# Mutating a nanobody against a DUF192 domain-containing protein

The starting design was a 112-residue nanobody (VHH) modelled against a patch of loops on a DUF192 domain-containing protein from Paracoccaceae. Every structure and outcome here is a computer prediction, and none was measured in a lab.

Target sequence: MTILNRVGGAALVCAALFISGEIVRAQSTIGPSTATSQCAADQVLVTVPDGVHGFNVEVADTEQDRARGLMFRERMAADAGMLFVYPDSAPRAFWMRNTLIPLDIIFADAGGTVVSIAANAVPGDETPLPSKGAAQFVLEVNGGVAQRLGITAGHSVLRHRAIPSAQSSFPCVALE

Starting nanobody: EVQLVESGGGLVQAGGSLRLSCVASGITLSKDILAWYRQPPGNERDWVATIYKETTSYADSVKGRFTVSRDNAKNTLYLQMNSLEPEDTATYYCWDNKYKIWGQGTLVTVSS

Predicted starting complex, target first:
């Protein structure tokens, strides 16, 4: 098993292995600003059985931004998404009102572990899509992506700067 | 003040039926996304059913046995539970998504 990815750059590391614990997992006792240096504000990583996948995200962390979400977007790049950040863990319900592209809606708990997925949500459909457990983070990506990449409830874990390291099995840990 | 109060739980034999009620005060339920969740002993709360306007949805484990409904005149959410199984034993909670509130819960025990 080669850990070349530790040196070979982020893209190969994300695709190959978990991982090199040295750059990504280095022990840190320093505050939030150091932890954030290891996770970019605009990137979410997601674990799957055979590796890790990355998404370039906009973050919705106010009531207004969360309510708008991806409404009116006519397209989204294959590796793009939106991360919804809530102040607490609770049941969530999403819908596709004013949403023009199909989405996978990935609900995650306070530690970033996926609790349920509303897959291939239909553009314009106002039928509520509930989380099947309490969620604090929600990742929206293009419809069909979760199945294609093997993102599954109970097993996949999101990593992002907003997800507390203490609660995560895949933390943003500062390597300084 | 906004409250949700569940009732109708109790002990029932497998194969039996119960109807749970969730009465709201201080809010009007008619336009809200409403849901039932349940918490089996020693477990986390699991989603059971959701209703919004005329649209309903159910967890796979209860489809065909449970029916969620709403009576707007009584400001009440219902869960009709038929063909109950021991695995349905749990505390049942109603949830209003707009106000982000739970009821106090009502215990359902299904004996074999």
């Amino acid at each position: 098993m080669t850990i070349l990815n530790r040196v070979g750059g982020a893209a190969l590391v994300c695709a190959a292995l978990f991982i090199s614990g040295e750059i990504v997992r280095a022990q840190s006792t320093i505050g939030p600003s150091t932890a954030t240096s290891q996770c970019a504000a605009d990137q979410v990583l997601v674990t799957v059985p055979d590796g890790v996948h990355g998404f370039n995200v906009e973050v919705a962390d106010t009531e207004q931004d969360r309510a708008r979400g991806l409404m009116f977007r006519e397209r989204m790049a294959a590796d793009a998404g939106m991360l919804f950040v809530y102040p607490d863990s609770a049941p969530r319900a999403f819908w596709m009102r004013n949403t023009l592209i199909p989405l996978d809606i990935i609900f995650a708990d306070a530690g970033g572990t996926v609790v349920s997925i509303a897959a291939n949500a239909v553009p314009g459909d106002e039928t509520p899509l509930p989380s099947k457990g309490a969620a604090q983070f929600v990742l929206e990506v293009n419809g069909g992506v979760a199945q294609r990449l093997g993102i599954t409830a109970g097993h996949s874990v999101l990593r992002h700067r907003a997800i507390p390291s203490a609660q995560s099995s895949f933390p943003c840990v500062a390597l300084e | 003040e906004v409250q949700l109060v569940e009732s109708g739980g109790g002990l029932v034999q497998a194969g039996g039926s119960l109807r749970l009620s969730c009465v709201a005060s201080g809010i009007t339920l008619s336009k809200d996304i409403l849901a039932w969740y349940r918490q089996p002993p020693g477990n986390e709360r699991d989603w059971v059913a959701t209703i919004y306007k005329e649209t309903t949805s159910y967890a796979d484990s209860v489809k065909g046995r449970f029916t969620v409904s709403r009576d707007n005149a009584k400001n009440t959410l219902y869960l009709q539970m038929n063909s109950l199984e021991p695995e349905d034993t749990a505390t049942y909670y109603c949830w209003d998504n707009k106000y982000k509130i739970w009821g106090q819960g009502t215990l359902v025990t299904v004996s074999s």

Numbering runs sequentially along each chain rather than following an antibody scheme. The binder's framework supplied much of the interface. Its Y37 and W102, along with CDR3 W95, rested against target P91, and Y37 also hydrogen-bonded to the backbone of target S131. Binder W47 lay against target P130 and K132, making a backbone-to-backbone hydrogen bond with the latter. In CDR1, I33 met target A93 and P128. In CDR2, Y52 met target W95 and P128, and T55 met target T127.

Each variant was built on the best design so far, the incumbent, and compared with it. All mutations are in the binder.

## 1. T50L/W95E/N97L

T50L/W95E/N97L ranked far worse than the start and could not be placed confidently. CDR2 T50 had only grazed target P130, and CDR3 N97 target P91 and A93. Binder W95 had covered target P91, so trading its ring for a charge is a plausible cause, though not an isolated one.

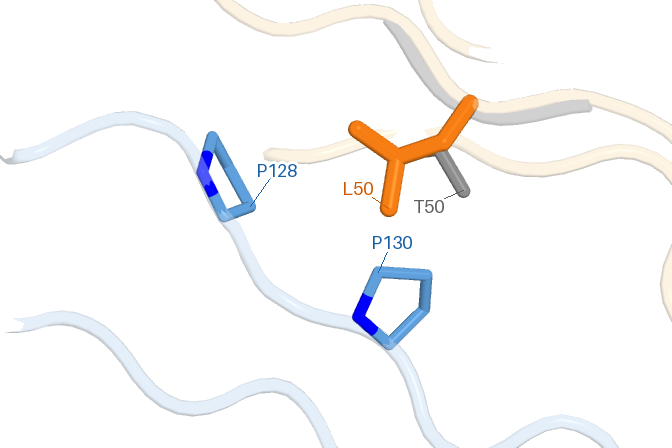
T50L laid onto the earlier pose near target P128 and P130, with the old side chain gray, the new one orange and target residues blue. In every panel, a dashed line is a polar contact in that particular model; the text follows the consensus of the predictions, so the two can differ.

## 2. T55R/K98E

With T55R/K98E, predicted affinity increased greatly, and this variant became the incumbent. CDR2 T55 had reached only target T127. Arginine, longer and positively charged, formed a salt bridge with target D125, lay along E126 and T127, and hydrogen-bonded to T127. Binder T50 also settled against target P128. CDR3 position 98 made no lasting contact either way, so arginine's fit to this acidic stretch is the likelier explanation.

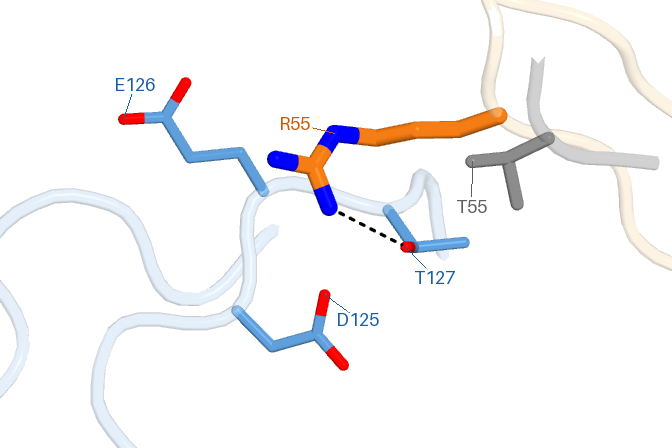
T55R beside target D125, E126 and T127.

## 3. K31G/S57N/E98D

K31G/S57N/E98D was expected to be a stronger binder, and all three mutations were carried forward. CDR2 S57 had merely brushed target P128 and P130, whereas asparagine's amide hydrogen-bonded to the P128 backbone. Binder Y52 gained a hydrogen bond to target R97, while R55 lost its bond to target T127. Positions 31 (CDR1) and 98 stayed off the target, which suggests that N57 mattered most.

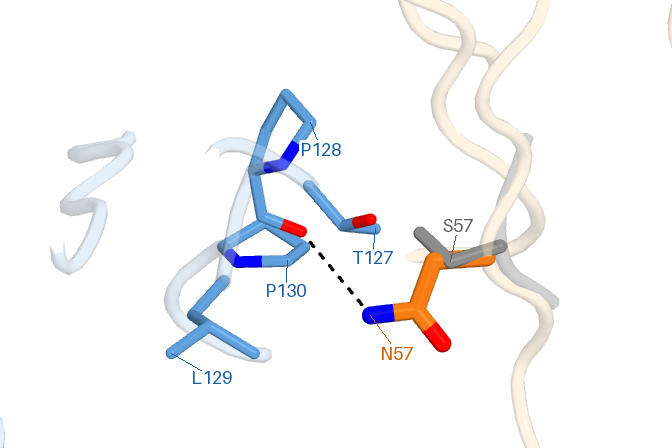
S57N beside target T127, P128, L129 and P130.

## 4. Y52V/T56D

Predicted affinity fell sharply with Y52V/T56D, both in CDR2, and no reliable pose emerged. Binder Y52 had lain against target W95 and P128 while bonding to target R97, and valine has neither the ring nor the hydroxyl for that. T56 had only skimmed target T127, but an aspartate near this acidic stretch may have added to the loss.

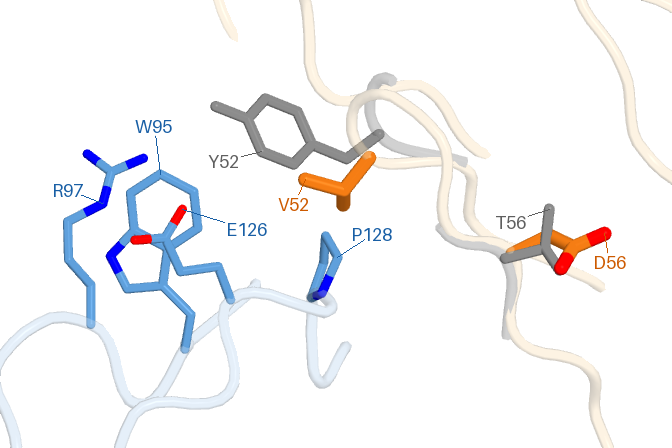
Y52V/T56D laid onto the earlier pose, with target W95, R97, E126 and P128.

## 5. T28I/N97Y/D98E

T28I/N97Y/D98E ranked better and took over as incumbent. In CDR3, N97 had made only glancing contact with target P91, R92 and A93, while tyrosine sat firmly against them. A broad ring suits the nonpolar faces of proline and alanine, which probably explains the gain. Positions 28 (CDR1) and 98 made no steady contact before or after.

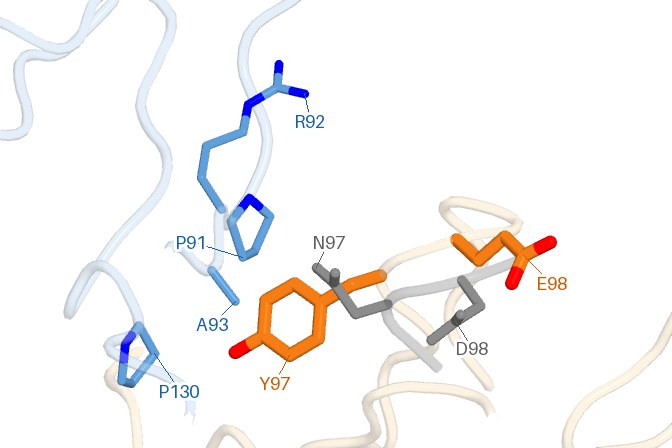
N97Y/D98E with target P91, R92, A93 and P130.

## 6. I33V/N57Y/Y97W

I33V/N57Y/Y97W was expected to be a much weaker binder, and its placement was uncertain. The mutations shortened the CDR1 side chain touching target P128, removed the amide bonded to that proline's backbone, and enlarged the ring against target P91–A93. Any of these could have disturbed the fit.

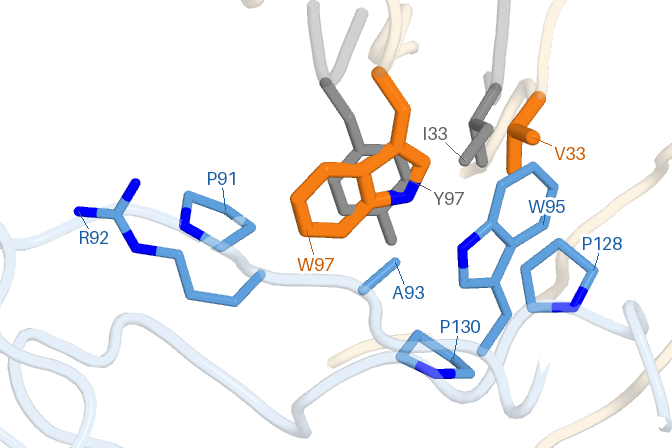
Y97W and I33V with target P91, R92, A93, W95, P128 and P130.

## 7. Y52Q/R55P/Y97F

Y52Q/R55P/Y97F ranked far below the incumbent, with no dependable pose. Glutamine removed the ring against target W95 and P128. Proline removed the charge paired with target D125 and may have distorted CDR2. Beside those changes, the effect of dropping binder Y97's hydroxyl could not be judged.

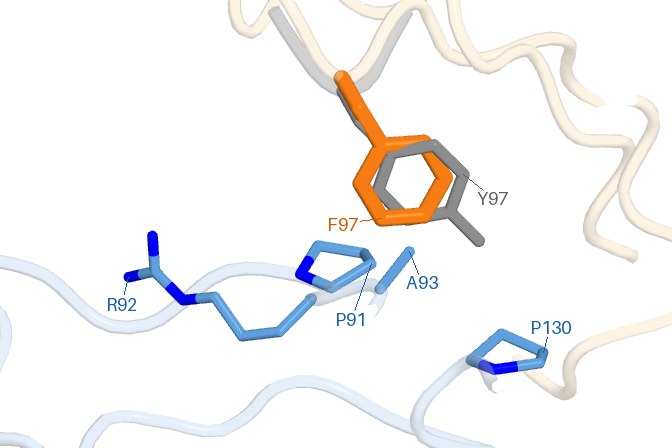
Y97F laid onto the earlier pose, with target P91, R92, A93 and P130.

## 8. T50W/Y52V/N57M

For T50W/Y52V/N57M, predicted affinity decreased greatly and the binding position was unresolved. All three original CDR2 residues had engaged target P128. Tryptophan may have crowded it, valine offered less surface than tyrosine, and methionine could not replace asparagine's hydrogen bond.

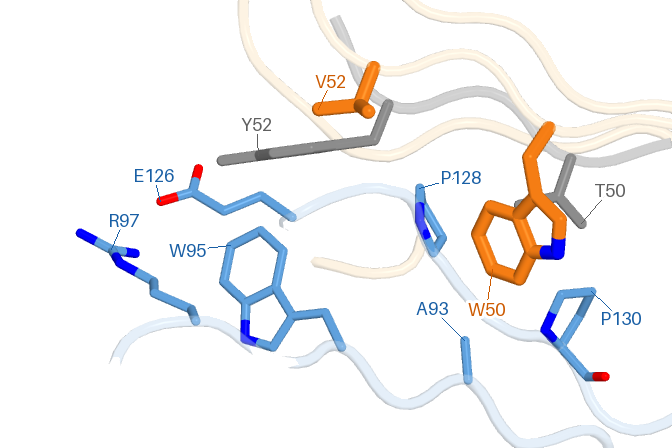
T50W/Y52V with target A93, W95, R97, E126, P128 and P130.

## 9. T50Y/R55H/N57M

T50Y/R55H/N57M ranked much worse. The pose shifted: binder Y50 met target P130 instead of P128, and M57 left the P128 backbone for K132. H55, shorter than arginine and mostly neutral, lost the salt bridge and just grazed target T127. Binder Y97 picked up target P130, but W47's backbone bond to target K132 and Y52's bond to target R97 disappeared. The new nonpolar contacts apparently did not repay the polar ones lost.

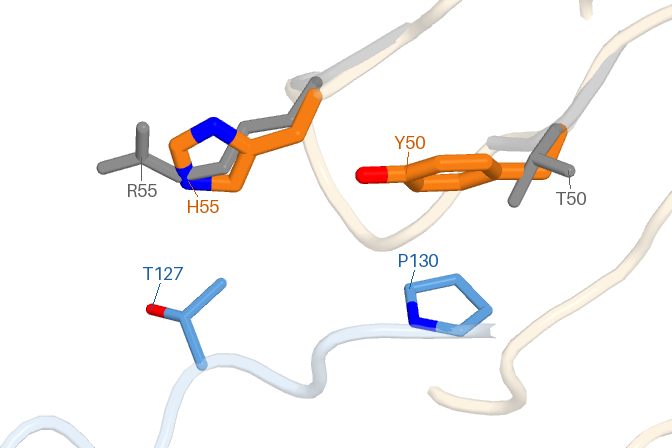
R55H and T50Y, with the old binder laid onto the new pose, near target T127 and P130.

## 10. T50V/W95F/Y97I

Predicted affinity decreased with T50V/W95F/Y97I. Binder V50 kept target P128 and added P130, but the smaller CDR3 side chains covered less: F95 kept target P91 but lost A90, and I97 held only A93. Binder Y52 also lost its bond to target R97. New contacts from binder D46, N57 and K100 to target K132, T127 and A90, respectively, seemingly fell short of compensating.

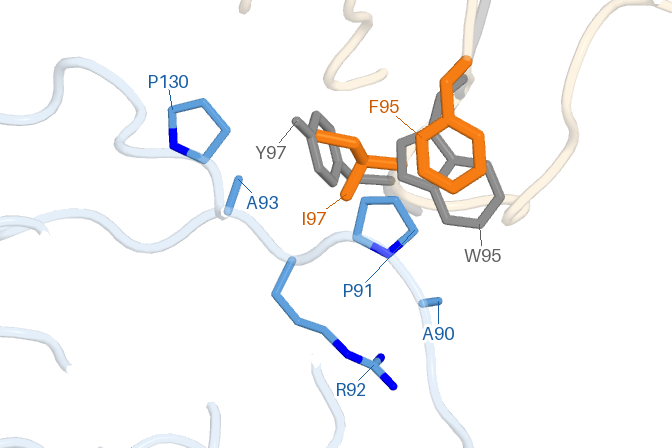
Y97I and W95F with target A90, P91, R92, A93 and P130.

## 11. I33V/Y52R/Y97I

A far weaker binder was predicted for I33V/Y52R/Y97I, which found no convincing pose. Valine and isoleucine trimmed side chains that had met target P128 and P91–A93, respectively. Arginine at 52 replaced a ring with a positive charge where it might repel target R97.

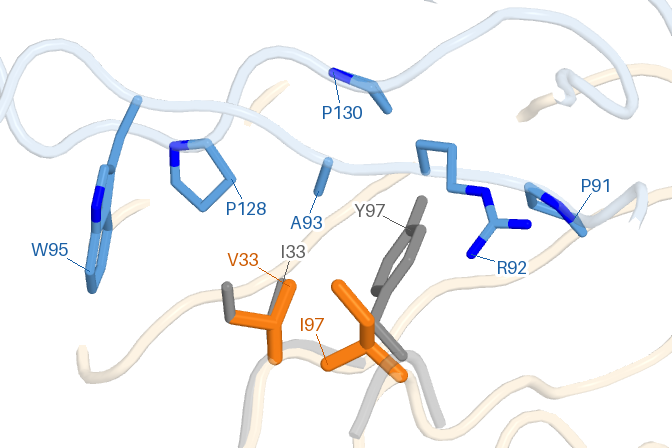
Y97I and I33V laid onto the earlier pose, with target P91, R92, A93, W95, P128 and P130.

## 12. Y52F/K100T

Y52F/K100T ranked worse than the incumbent. Phenylalanine preserved the contacts with target W95 and P128 but had no hydroxyl to bond to target R97. CDR3 K100 had sat close to the like charge of target R92, and threonine made no steady contact. Relieving that repulsion would be expected to help, so the missing hydroxyl is the likelier cause.

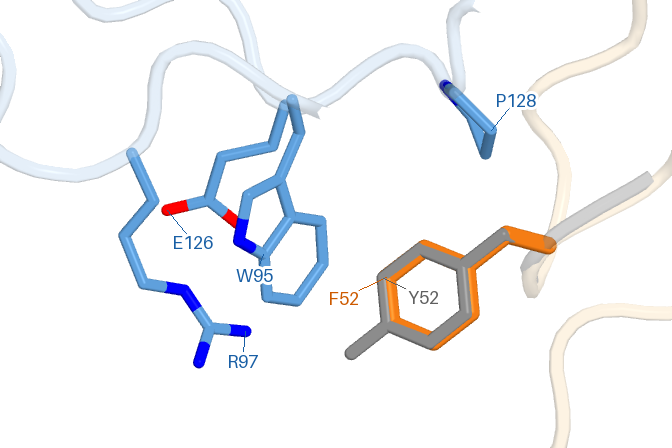
Y52F beside target W95, R97, E126 and P128.

## 13. N57S/Y97S/K100R

N57S/Y97S/K100R was expected to bind more weakly. It adopted a different pose, with binder S57 bonded to the backbone of target E74, S97 against target G124, and R100 bonded to target T127. Shrinking the side chains that had held target P128 and P91–A93 may have released the original arrangement.

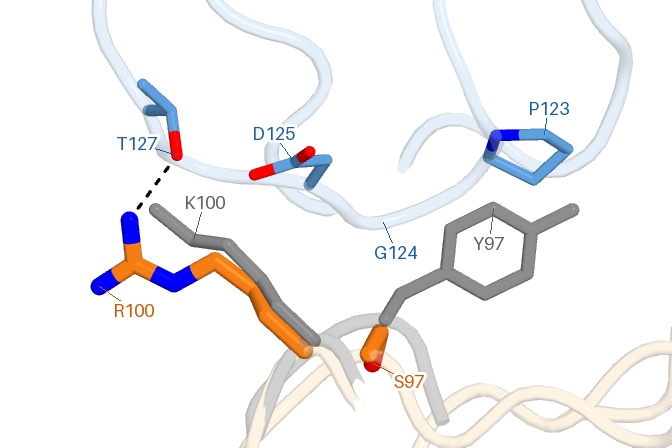
Y97S/K100R, with the old binder laid onto the new pose, near target P123, G124, D125 and T127.

## 14. R55L/N57F/Y97W

Predicted affinity dropped steeply for R55L/N57F/Y97W, and no pose was trustworthy. Leucine could not pair with target D125, nor could phenylalanine's side chain bond to the target P128 backbone. As in variant 6, tryptophan at 97 arrived alongside the loss of N57, leaving its own effect unknown.

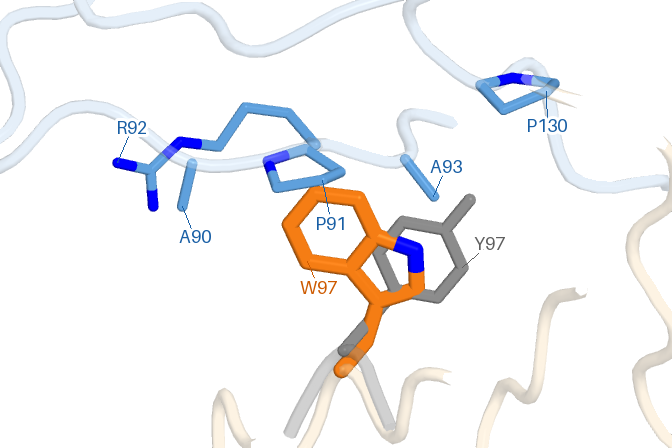
Y97W laid onto the earlier pose, with target A90, P91, R92, A93 and P130.

## 15. R55T/T56I/K100Q

R55T/T56I/K100Q ranked far worse. Back at threonine, position 55 touched target T127 but lost D125 and E126, and I56 made no lasting contact. Binder T50 lost target P128, and Y52 its bond to target R97. Q100 lightly brushed target A90–R92 without lysine's like charge. The result roughly mirrored variant 2, again pointing to position 55.

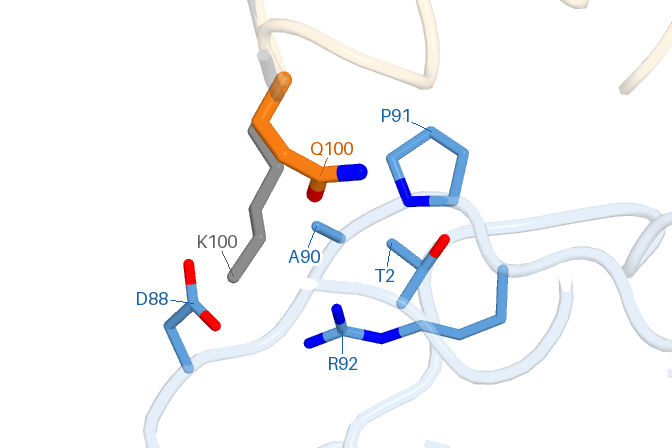
K100Q with target T2, D88, A90, P91 and R92.

## 16. T50V/R55K/K100Q

T50V/R55K/K100Q left predicted affinity about unchanged, so the incumbent stayed. Lysine lost the salt bridge to target D125 but still lay along E126 and T127. Binder V50 spanned target P128 and P130, D46 gained target K132, and N57 gained target T127. Q100 only skimmed target D88, A90 and R92. Either a long, positive side chain at 55 sufficed, or the other changes offset the lost bridge.

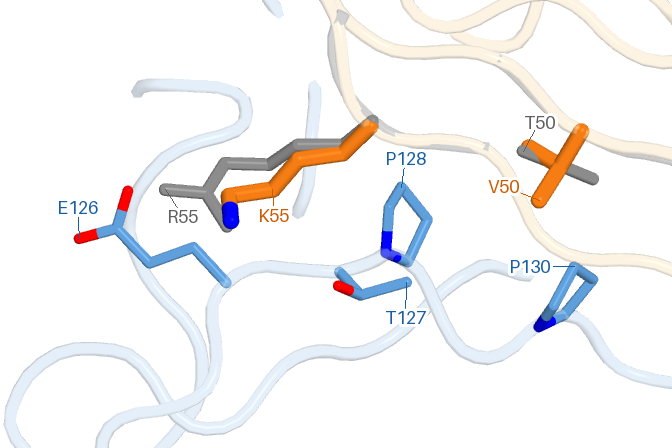
R55K and T50V, with the old binder laid onto the new pose, near target E126, T127, P128 and P130.

## 17. T50D/Y52L/Y97F

T50D/Y52L/Y97F was expected to be a much weaker binder and could not be positioned with confidence. Aspartate put a charge where threonine had met nonpolar target P128, and leucine removed the ring and hydroxyl facing target W95 and R97. These again obscured any effect of phenylalanine at 97.

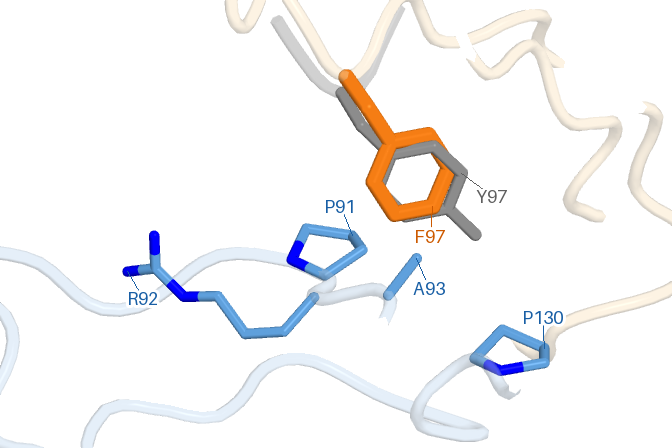
Y97F laid onto the earlier pose near target P91, R92, A93 and P130.

## 18. T50V/N57I/W95I

With T50V/N57I/W95I, predicted affinity decreased greatly. Binder I57 touched target T127 but lost the P128 backbone bond, and I95 kept target P91 but not A90. Binder W47 lost its hold on target K132, which D46 now touched. Y52 lost its bond to target R97, and binder K53 came near that like charge. V50 met target P128 and P130 just as in variant 16, so the isoleucines are the likelier cause.

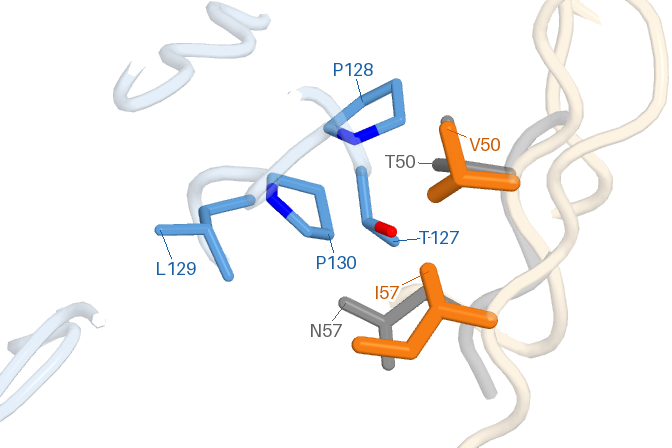
N57I and T50V with target T127, P128, L129 and P130.

## What the predictions favor

The best design overall was variant 5, which carried T28I/K31G/T55R/S57N/N97Y/K98E relative to the start. It ranked far better than the start, and its interface was predicted with confidence.

Final nanobody: EVQLVESGGGLVQAGGSLRLSCVASGIILSGDILAWYRQPPGNERDWVATIYKERTNYADSVKGRFTVSRDNAKNTLYLQMNSLEPEDTATYYCWDYEYKIWGQGTLVTVSS

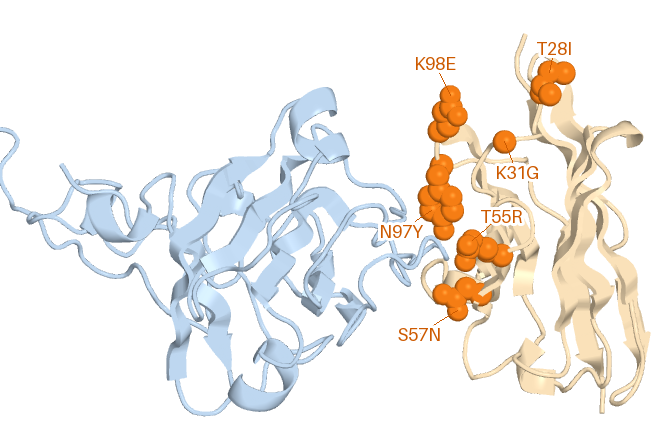
The final complex, with the target pale blue, the binder pale orange and side chains that differ from the start as orange spheres.

Because mutations always came in groups, the preferences at single positions are inferences. Around target A90–A93, the predictions favor broad aromatic side chains: binder W95 and Y97, supported by framework Y37 and W102. Framework Y37 and W47, never mutated, also supplied hydrogen bonds to the backbone of target S131 and K132.

Around target P128, they favor keeping binder I33, a compact threonine or valine at 50, and asparagine at 57 to bond to the backbone. Position 52 appears to need tyrosine, with its ring against target W95 and P128 and its hydroxyl toward target R97. Facing target D125–T127, position 55 appears to need a long, positive side chain, either arginine or possibly lysine.

The predictions argue against replacing binder Y52 or N57, putting bulk or charge at 50, shrinking 95 or 97, and removing the charge at 55. Binder K100 remained near target R92, but no variant that replaced it ranked better. Positions 28, 31 and 98 made no steady contact, so their role is unexplained.